Editing a minibinder against a TfoX family protein

The surface covered by the binder, on a TfoX family protein from Betaproteobacteria, was built mostly from strands and their connecting loops. Aromatic and aliphatic side chains filled its middle, with lysines and arginines around the rim. All structures and outcomes here were computed, with no binding measurements behind them.

Target sequence: MPKPLTPRQRFAHHVVDALRGFGPVEARAMFGGFGIFRHGLMFGLIADDQLYFKADDQSAPEFAARGLNPFRYTAKGRTTELRYFQAPPEVFDDDQQMAEWAGKGYECALRAQRVKDARSARSAARRKATPRPRPG

Starting sequence of the 92-residue binder: MRLSKELVPFLAYALVQLDVDPEEAEEVLERLAKVEDEEEAEKVVEEVLREGKEDVLEGLEEVLGSGYVFDDSEEDKILRIILEAIKKKLSR

Predicted complex (target, then binder):
């Protein structure tokens, strides 16, 4: 007999199904929640049965205009806030809305990857420029 | 585990904010969470580098090197040791 899905797994399956109009995505378990991936890039986060989409300076105002909050995690009085904002609730009732908002998250993930690639190229160039150890 | 169960997710989410791969971040953090001294920290950092997961270490250097306020707790002493090991190995 297959094991019943947990409530968290059921929500993750619901999210993946609701994203069919956007395209193929994966939910991968991590840190007690799920990351939502497309083509190996994380663009969504599930925590506490809430879906969040990745945002940056370009897209965050669209979330803020709707009163949507970023995800926050606090440990030992220290808080890290992610630029992952709550999905508007209507995305679960409208495949077109889900695709549009997921698209904002995925485009943000693509922009972040381009910055990350440029940073990695700069670090690699700098290591090549480092003086070689003496003698020799 | 030397690092608390709360601190590991905190660092992992901070790494996700920096676009570090979350599965690699979790894997590396779980290994670093068991480190007890400088020799162990350097060994884990070297292994992570050999595995091609240097972006996790670069992200940790950024998280711990700017904005993280260390206190005198044993776990923060270990984090400081980890940070120094990362700095040492990435400068090569």
């Amino acid at each position: 007999m297959p094991k019943p899905l947990t409530p968290r797994q059921r929500f993750a399956h619901h999210v993946v199904d609701a994203l069919r109009g956007f395209g193929p995505v994966e939910a991968r378990a991590m840190f007690g929640g799920f990351g939502i991936f497309r083509h190996g890039l994380m663009f969504g986060l599930i925590a506490d049965d809430q879906l969040y989409f990745k945002a940056d300076d370009q897209s965050a105002p669209e979330f803020a205009a709707r009163g949507l909050n970023p995800f926050r995690y606090t440990a030992k009085g220290r808080t890290t806030e992610l630029r992952y904002f709550q999905a508007p609730p209507e995305v679960f009732d409208d495949d077109q809305q889900m695709a549009e908002w997921a698209g904002k998250g995925y485009e943000c993930a693509l922009r972040a990857q381009r910055v990350k690639d440029a940073r990695s190229a700069r670090s690699a160039a700098r290591r090549k420029a480092t003086p070689r150890p003496r003698p020799g | 585990m030397r690092l608390s169960k709360e601190l590991v997710p905190f660092l992992a989410y901070a790494l996700v904010q920096l676009d570090v791969d979350p599965e690699e971040a979790e894997e590396v953090l779980e290994r670093l969470a068991k480190v007890e001294d400088e020799e162990e920290a350097e060994k884990v950092v070297e292994e992570v580098l050999r595995e091609g997961k240097e972006d996790v270490l670069e992200g940790l250097e950024e998280v711990l090197g700017s904005g993280y306020v260390f206190d005198d707790s044993e776990e923060d002493k270990i984090l400081r040791i980890i940070l120094e090991a990362i700095k040492k190995k990435l400068s090569r």

The binder laid its first helix across this surface, with its second helix alongside, while a later loop and the fifth helix approached the target's Lys76 and Arg78. Each variant was built from, and compared with, the best design so far, called the reference. Edited residues always belong to the binder, and the partners named for them belong to the target.

1. The edits E6P, Y13D and E26Q were made together. Glu6 had a backbone hydrogen bond to the target's Tyr73, Tyr13 lay among Phe31, Leu45, Phe71, Tyr73 and Leu82, and Glu26 rested against Phe31. Predicted affinity fell sharply. The variant could not be placed on the target with confidence. A carboxylate in such a hydrophobic pocket was an obvious suspect, although proline could also have disturbed the first helix.

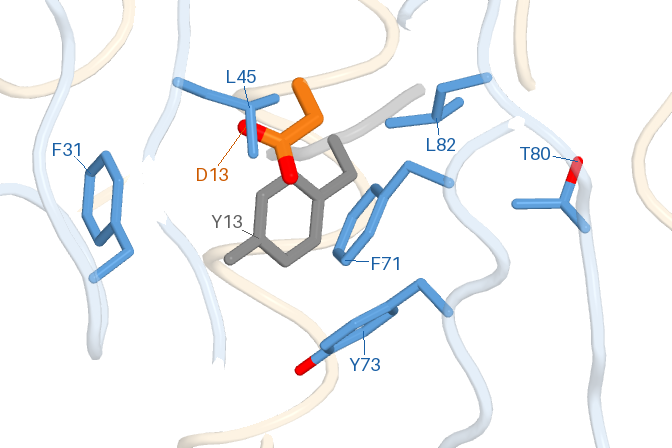
Y13D beside the target's Phe31, Leu45, Phe71, Tyr73 and Leu82, with the old side chain gray, the new one orange and target residues blue. Dashes in these pictures mark polar contacts in a single prediction; the text follows the consensus of the predictions, so the two can differ.

2. V69W changed a loop residue whose backbone was hydrogen-bonded to the target's Arg78. Relative to the reference, the modelled interaction was neither stronger nor weaker. Tryptophan leaned on Arg78 in place of that bond, while the binder's Tyr68 stopped packing there and its Asp76 lost a salt bridge to the target's Lys76. Gains and losses probably cancelled.

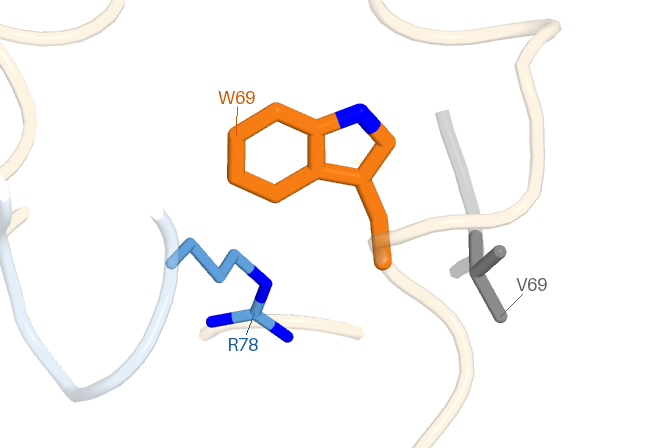
V69W with the target's Arg78.

3. Q17L was paired with E75K. Gln17 touched the target's Leu82 and hydrogen-bonded to the backbone of Arg83, and Glu75 formed a salt bridge with Lys76. The pair seemed to diminish predicted affinity greatly. No reliable binding mode emerged. Leucine has no side-chain hydrogen-bonding group, and the new lysine would have faced a like charge, so either edit could have been responsible.

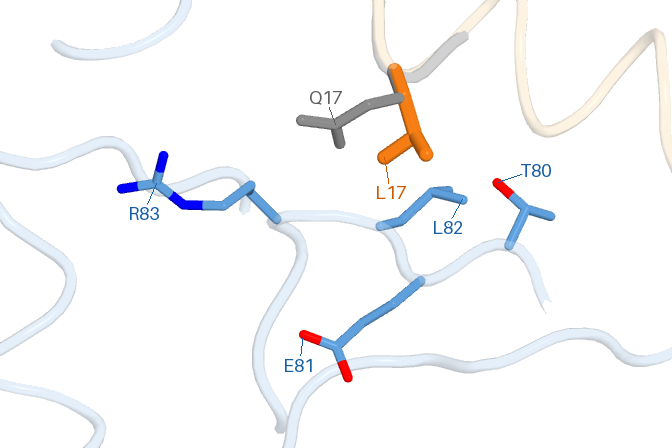
Q17L, with the variant laid onto the earlier design's pose, near the target's Thr80, Glu81, Leu82 and Arg83.

4. V69R replaced the valine whose main chain bonded to the target's Arg78. Computed affinity went up, and the variant became the reference. Arginine kept the same backbone bond and added no steady contact, so the contacts did not explain the gain. A polar side chain may simply have suited this loop better.

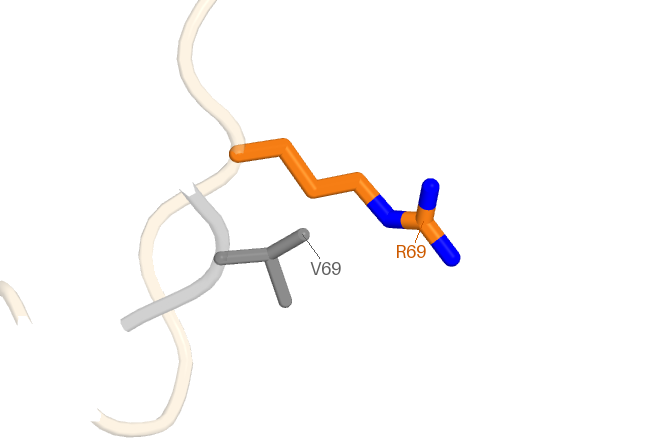
V69R, with no target residue close enough to be drawn.

5. Y13N was made alone. In the new reference, Tyr13 hydrogen-bonded to the backbone of the target's Phe31 and nestled among Phe31, Leu45, Phe71, Tyr73 and Leu82. The edit made the predicted interaction much weaker than the reference's. Asparagine only grazed Phe71 and Leu82, and the binder's Pro22 and Glu26 lost their contacts with the target's Met30 and Phe31, respectively. A short, polar side chain apparently left the pocket unfilled and loosened the neighboring helix too.

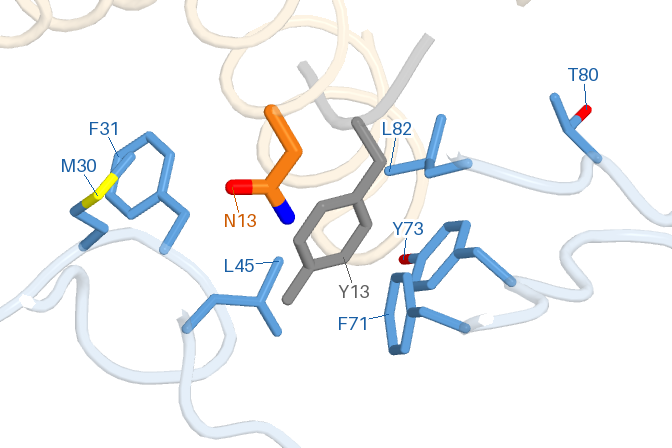
Y13N among the target's Phe31, Leu45, Phe71, Tyr73 and Leu82.

6. V16W and P22L came together. Val16 sat against the target's Phe31 and Tyr84, and Pro22, in the second helix, against Met30, Phe31, Phe37 and Met42. The edits appeared to cost a great deal of predicted affinity. The complex could no longer be modelled with confidence. Both put larger side chains where compact ones already fitted, which suggested crowding without showing which site was at fault.

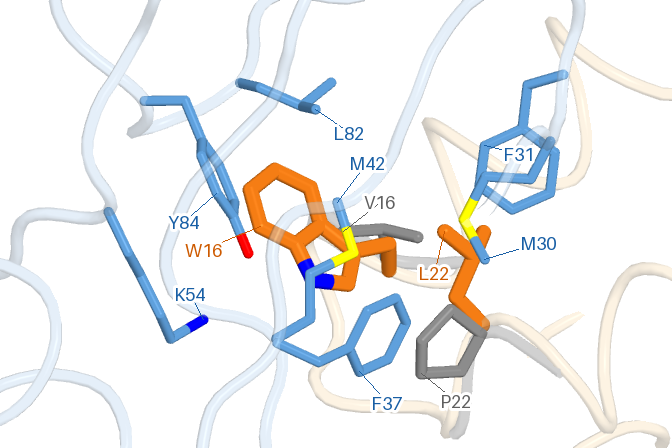
P22L and V16W, with the variant laid onto the earlier design's pose, near the target's Met30, Phe31, Phe37, Met42 and Tyr84.

7. Y13T was combined with P22M, replacing both the tyrosine in the target's central pocket and the proline against Met30, Phe31, Phe37 and Met42. Predicted affinity dropped steeply. Threonine reached Tyr73, Thr80 and Leu82, but missed Leu45 and Phe71 and made no bond to Phe31. Methionine kept Met30 and Phe31 but lost Phe37 and Met42. The binder's Glu6 also lost its bond to the target's Tyr73. Poorer packing at both edited sites probably contributed.

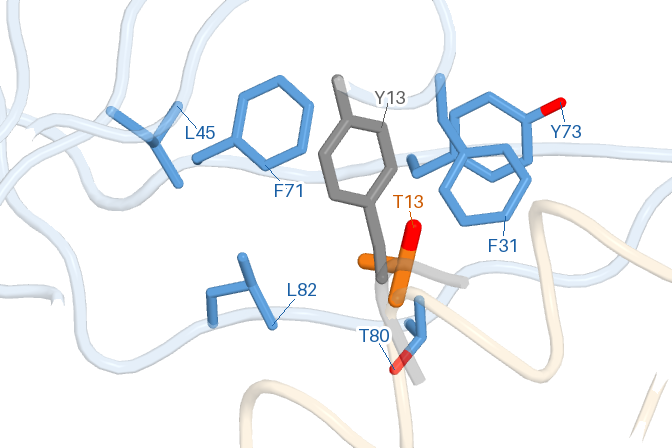
Y13T with the target's Phe31, Leu45, Phe71, Tyr73, Thr80 and Leu82.

8. This variant carried F10Q, R69Y and D76N. Phe10 lay across the target's Tyr73, Ala75, Arg78, Thr79 and Thr80, Arg69 made its backbone bond to Arg78, and Asp76 formed salt bridges with Lys76 and Arg78. Against the reference, modelled binding was essentially unchanged. Glutamine retained Tyr73 and Arg78 and bonded to the latter's backbone, Tyr69 bonded to Thr80, and Asn76 had no lasting partner. The binder's Tyr68 gained a bond to the target's Thr79 backbone, while Glu6 lost its bond to Tyr73. The new hydrogen bonds may have offset the losses.

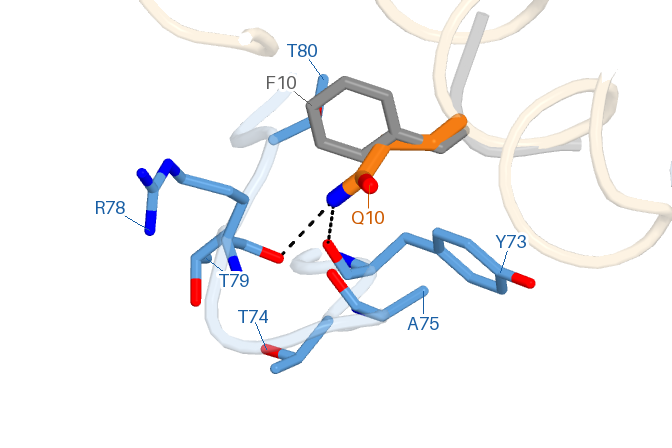
F10Q with the target's Tyr73, Ala75, Arg78, Thr79 and Thr80.

9. F10Y, Y68R and D76A were tried together. Phe10 covered the patch from the target's Tyr73 to Thr80, Tyr68 both lay against and hydrogen-bonded to Arg78, and Asp76 paired with Lys76 and Arg78. The combination seemed to diminish predicted affinity. Tyr10 kept the old contacts except Ala75, but neither Arg68 nor Ala76 engaged the target steadily. The binder's Phe70 picked up a contact with the target's Arg78, apparently too little to replace the lost polar interactions.

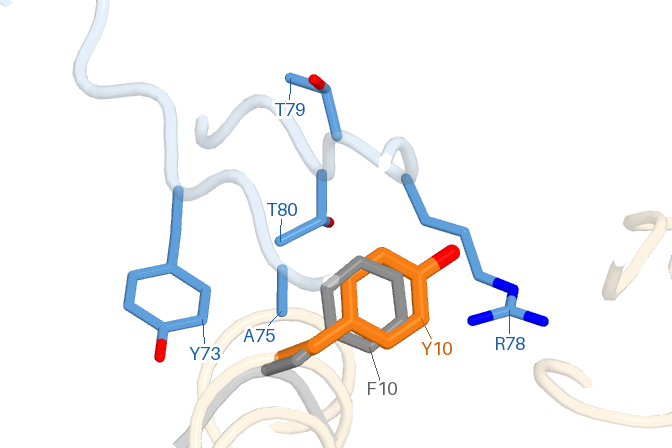
F10Y with the target's Tyr73, Ala75, Arg78, Thr79 and Thr80.

10. D76N, on its own, neutralized the aspartate that bridged to the target's Lys76 and Arg78. Computed affinity was sharply down. Asparagine held neither partner, although the binder's Phe70 again met Arg78. Since the two side chains are nearly the same size, charge was the likely cause. The same edit had been tolerated in variant 8, suggesting that the accompanying edits there compensated.

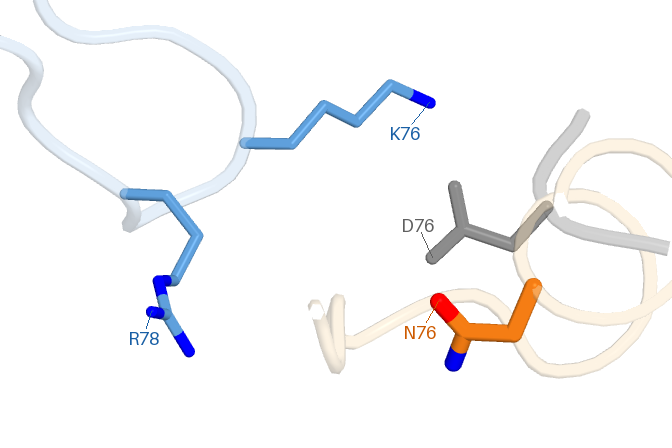
D76N with the target's Lys76 and Arg78.

11. Y13W came with D21Y and S73E. Tyr13 filled the central pocket, whereas Asp21 and Ser73 only brushed the target's Lys116 and Lys76, respectively. Relative to the reference, the predicted interaction was far weaker. Tryptophan kept Leu45, Phe71, Tyr73 and Leu82 and reached Met30, but lost both the packing and the bond with Phe31. Tyr21 skimmed Gly40, Gln113 and Lys116, and Glu73 found no steady partner. The binder's Glu6 and Asp76 lost their links to the target's Tyr73 and Arg78, respectively. The larger ring may have unseated the binder, but its effect was not isolated.

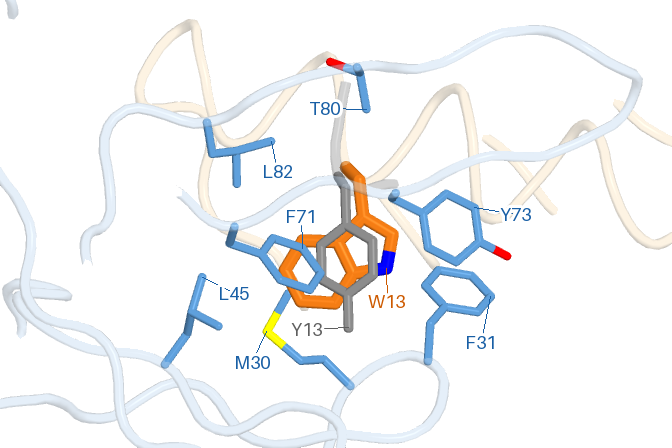
Y13W among the target's Met30, Phe31, Leu45, Phe71, Tyr73 and Leu82.

12. F10Y returned alongside A14G and E26R. Phe10 occupied its patch beside the target's Tyr73, Ala14 lightly touched Thr80, and Glu26 lay against Met30 and Phe31. These edits seemed to leave predicted affinity intact. Tyr10 preserved all the phenylalanine's contacts, Gly14 had no steady ones, and Arg26 kept Phe31. This suggested that the loss in variant 9 owed more to Y68R and D76A than to F10Y.

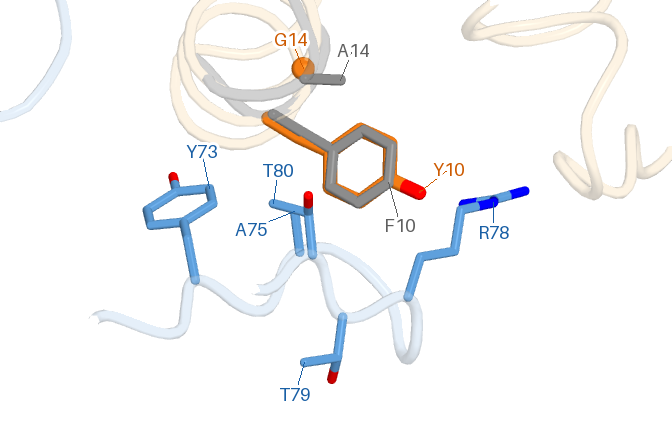
F10Y and A14G near the target's Tyr73, Ala75, Arg78, Thr79 and Thr80.

13. Y13R alone replaced the ring held among the target's Phe31, Leu45, Phe71, Tyr73 and Leu82. Predicted affinity plunged. No trustworthy placement of the binder was found. Arginine is long enough to enter the pocket, but it would presumably bury an unpaired charge without matching the ring's shape.

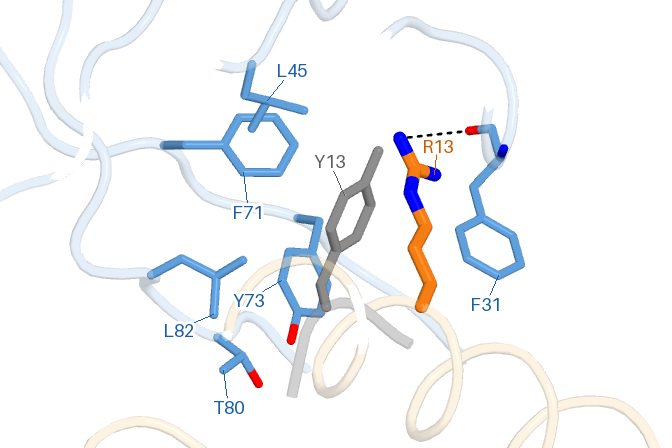
Y13R with the target's Phe31, Leu45, Phe71, Tyr73 and Leu82.

14. Q17D was made with A33G. Gln17 contacted the target's Leu82 and Arg83 and bonded to the Arg83 backbone, while Ala33 had no steady partner. The pair made the modelled interaction stronger than the reference's, and both edits were carried forward. Aspartate kept Leu82 and the backbone bond, and Gly33 remained out of contact. A negative charge may have suited the basic surroundings, but the contacts showed no clear gain and neither edit was tested alone.

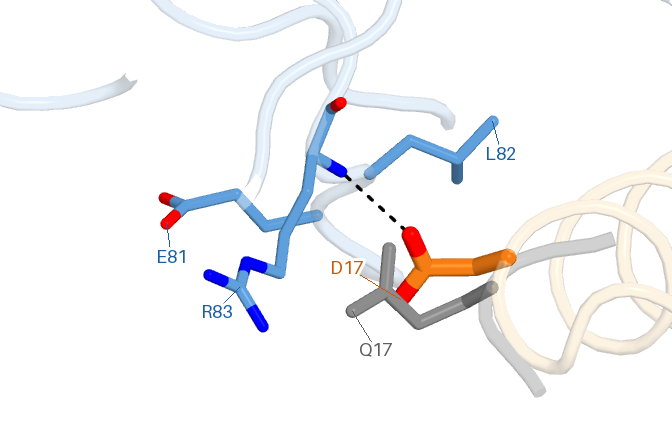
Q17D with the target's Glu81, Leu82 and Arg83.

15. P9T replaced a first-helix proline that rested on the target's Tyr73. It appeared to leave predicted affinity about where it was. The binder shifted, however, with threonine touching Gly32 and bonding to its backbone. The binder's Lys5 met the target's Phe31 and Gly32, and its Leu7 met Tyr73, while Phe10 left Ala75, Arg78 and Thr79. This looked like an even trade between the two sides of the site.

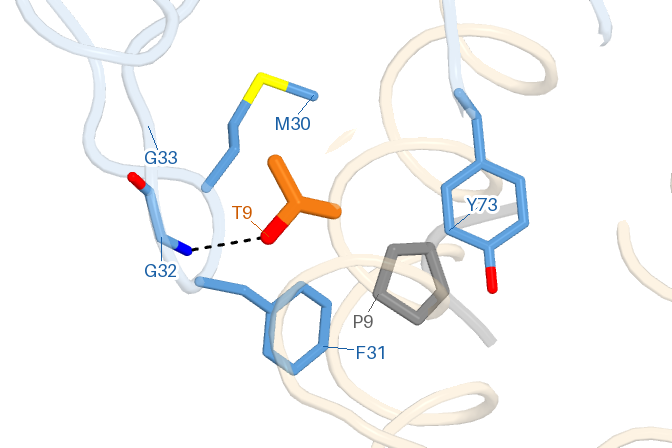
P9T with the target's Phe31, Gly32, Gly33 and Tyr73.

16. E26Q was paired with Y68L. Glu26 touched the target's Phe31, and Tyr68 lay along Arg78 and hydrogen-bonded to it. Computed affinity fell a long way. Gln26 contacted Met30 and Phe31, but Leu68 only grazed Thr80, and the binder moved. Its Glu6 and Leu7 settled on the target's Tyr73 and its Val8 on Phe31, while Pro9 left Tyr73 and Phe10 left Ala75 and Arg78. Losing the tyrosine's hold on Arg78 was the likelier cause, though it was not isolated.

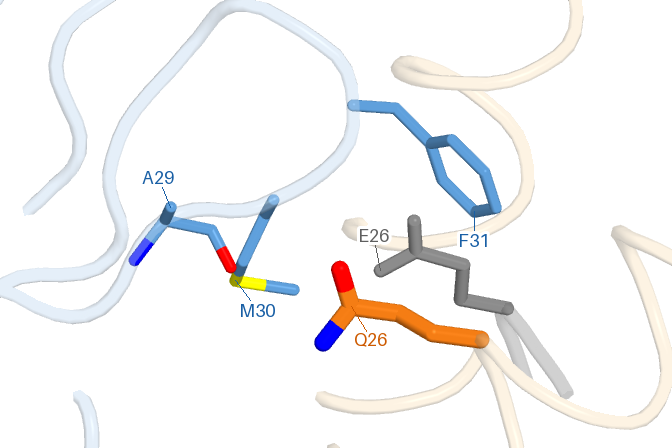
E26Q with the target's Ala29, Met30 and Phe31.

17. P9T was combined with A12W and E23V. Pro9 touched the target's Tyr73, Ala12 touched Phe31, and Glu23 formed a salt bridge with Arg28. Relative to the reference, the predicted interaction was stronger, and all three edits were kept. Thr9 contacted Phe31 and Tyr73, Trp12 spread over Met30, Phe31 and Met42, and Val23 lay against Arg28 and Phe37. The binder's Val8 also reached Phe31, its Tyr13 exchanged Phe31 for packing and a backbone bond with Gly32, and its Val16 lost Met42. Wider hydrophobic coverage probably outweighed the lost salt bridge. P9T alone had been neutral, which pointed to the other edits or to the combination.

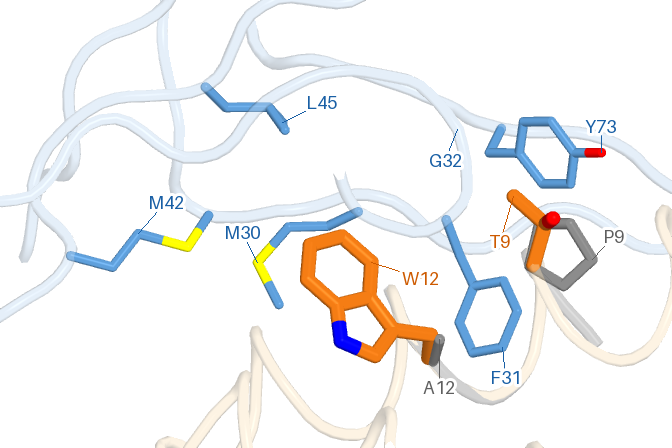
A12W and P9T with the target's Met30, Phe31, Gly32, Met42, Leu45 and Tyr73.

Variant 17 was the best design overall, carrying P9T, A12W, Q17D, E23V, A33G and V69R. It had a confidently modelled interface and was predicted to bind far better than the start.

Final sequence: MRLSKELVTFLWYALVDLDVDPVEAEEVLERLGKVEDEEEAEKVVEEVLREGKEDVLEGLEEVLGSGYRFDDSEEDKILRIILEAIKKKLSR

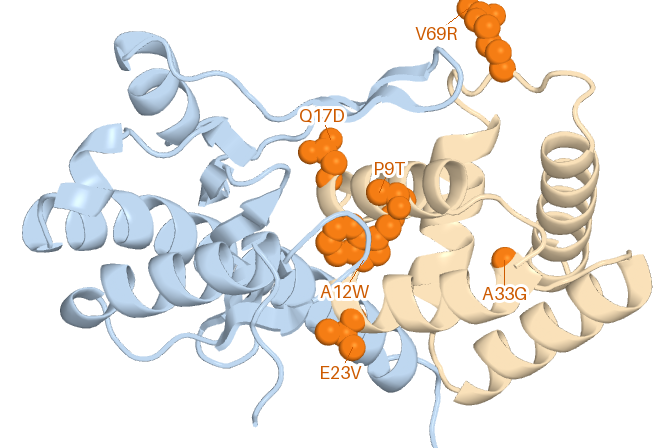
The whole final complex, with the target pale blue, the binder pale orange and side chains that differ from the start shown as orange spheres.

Above all, the predictions favored tyrosine at binder position 13, in the pocket lined by the target's Leu45, Phe71, Tyr73 and Leu82. Every variant that replaced it fared far worse. Around it, they favored phenylalanine or tyrosine at 10, compact valine and proline at 16 and 22, and a hydrogen-bonding side chain at 17 toward the target's Arg83 backbone. Tryptophan at 12 and valine at 23, introduced together with threonine at 9, suited the hydrophobic patch of the target's Met30, Phe31, Phe37 and Met42.

At the basic rim, the favored design kept the binder's Asp19 against the target's Lys54, and its Asp71, Glu75 and Asp76 facing the target's Lys76 and Arg78, supported by Tyr68 and the backbone of Arg69. The predictions argued against small or charged residues at 13, enlarging 16 and 22 together, and giving up Tyr68 or the charge at 76 without compensating contacts.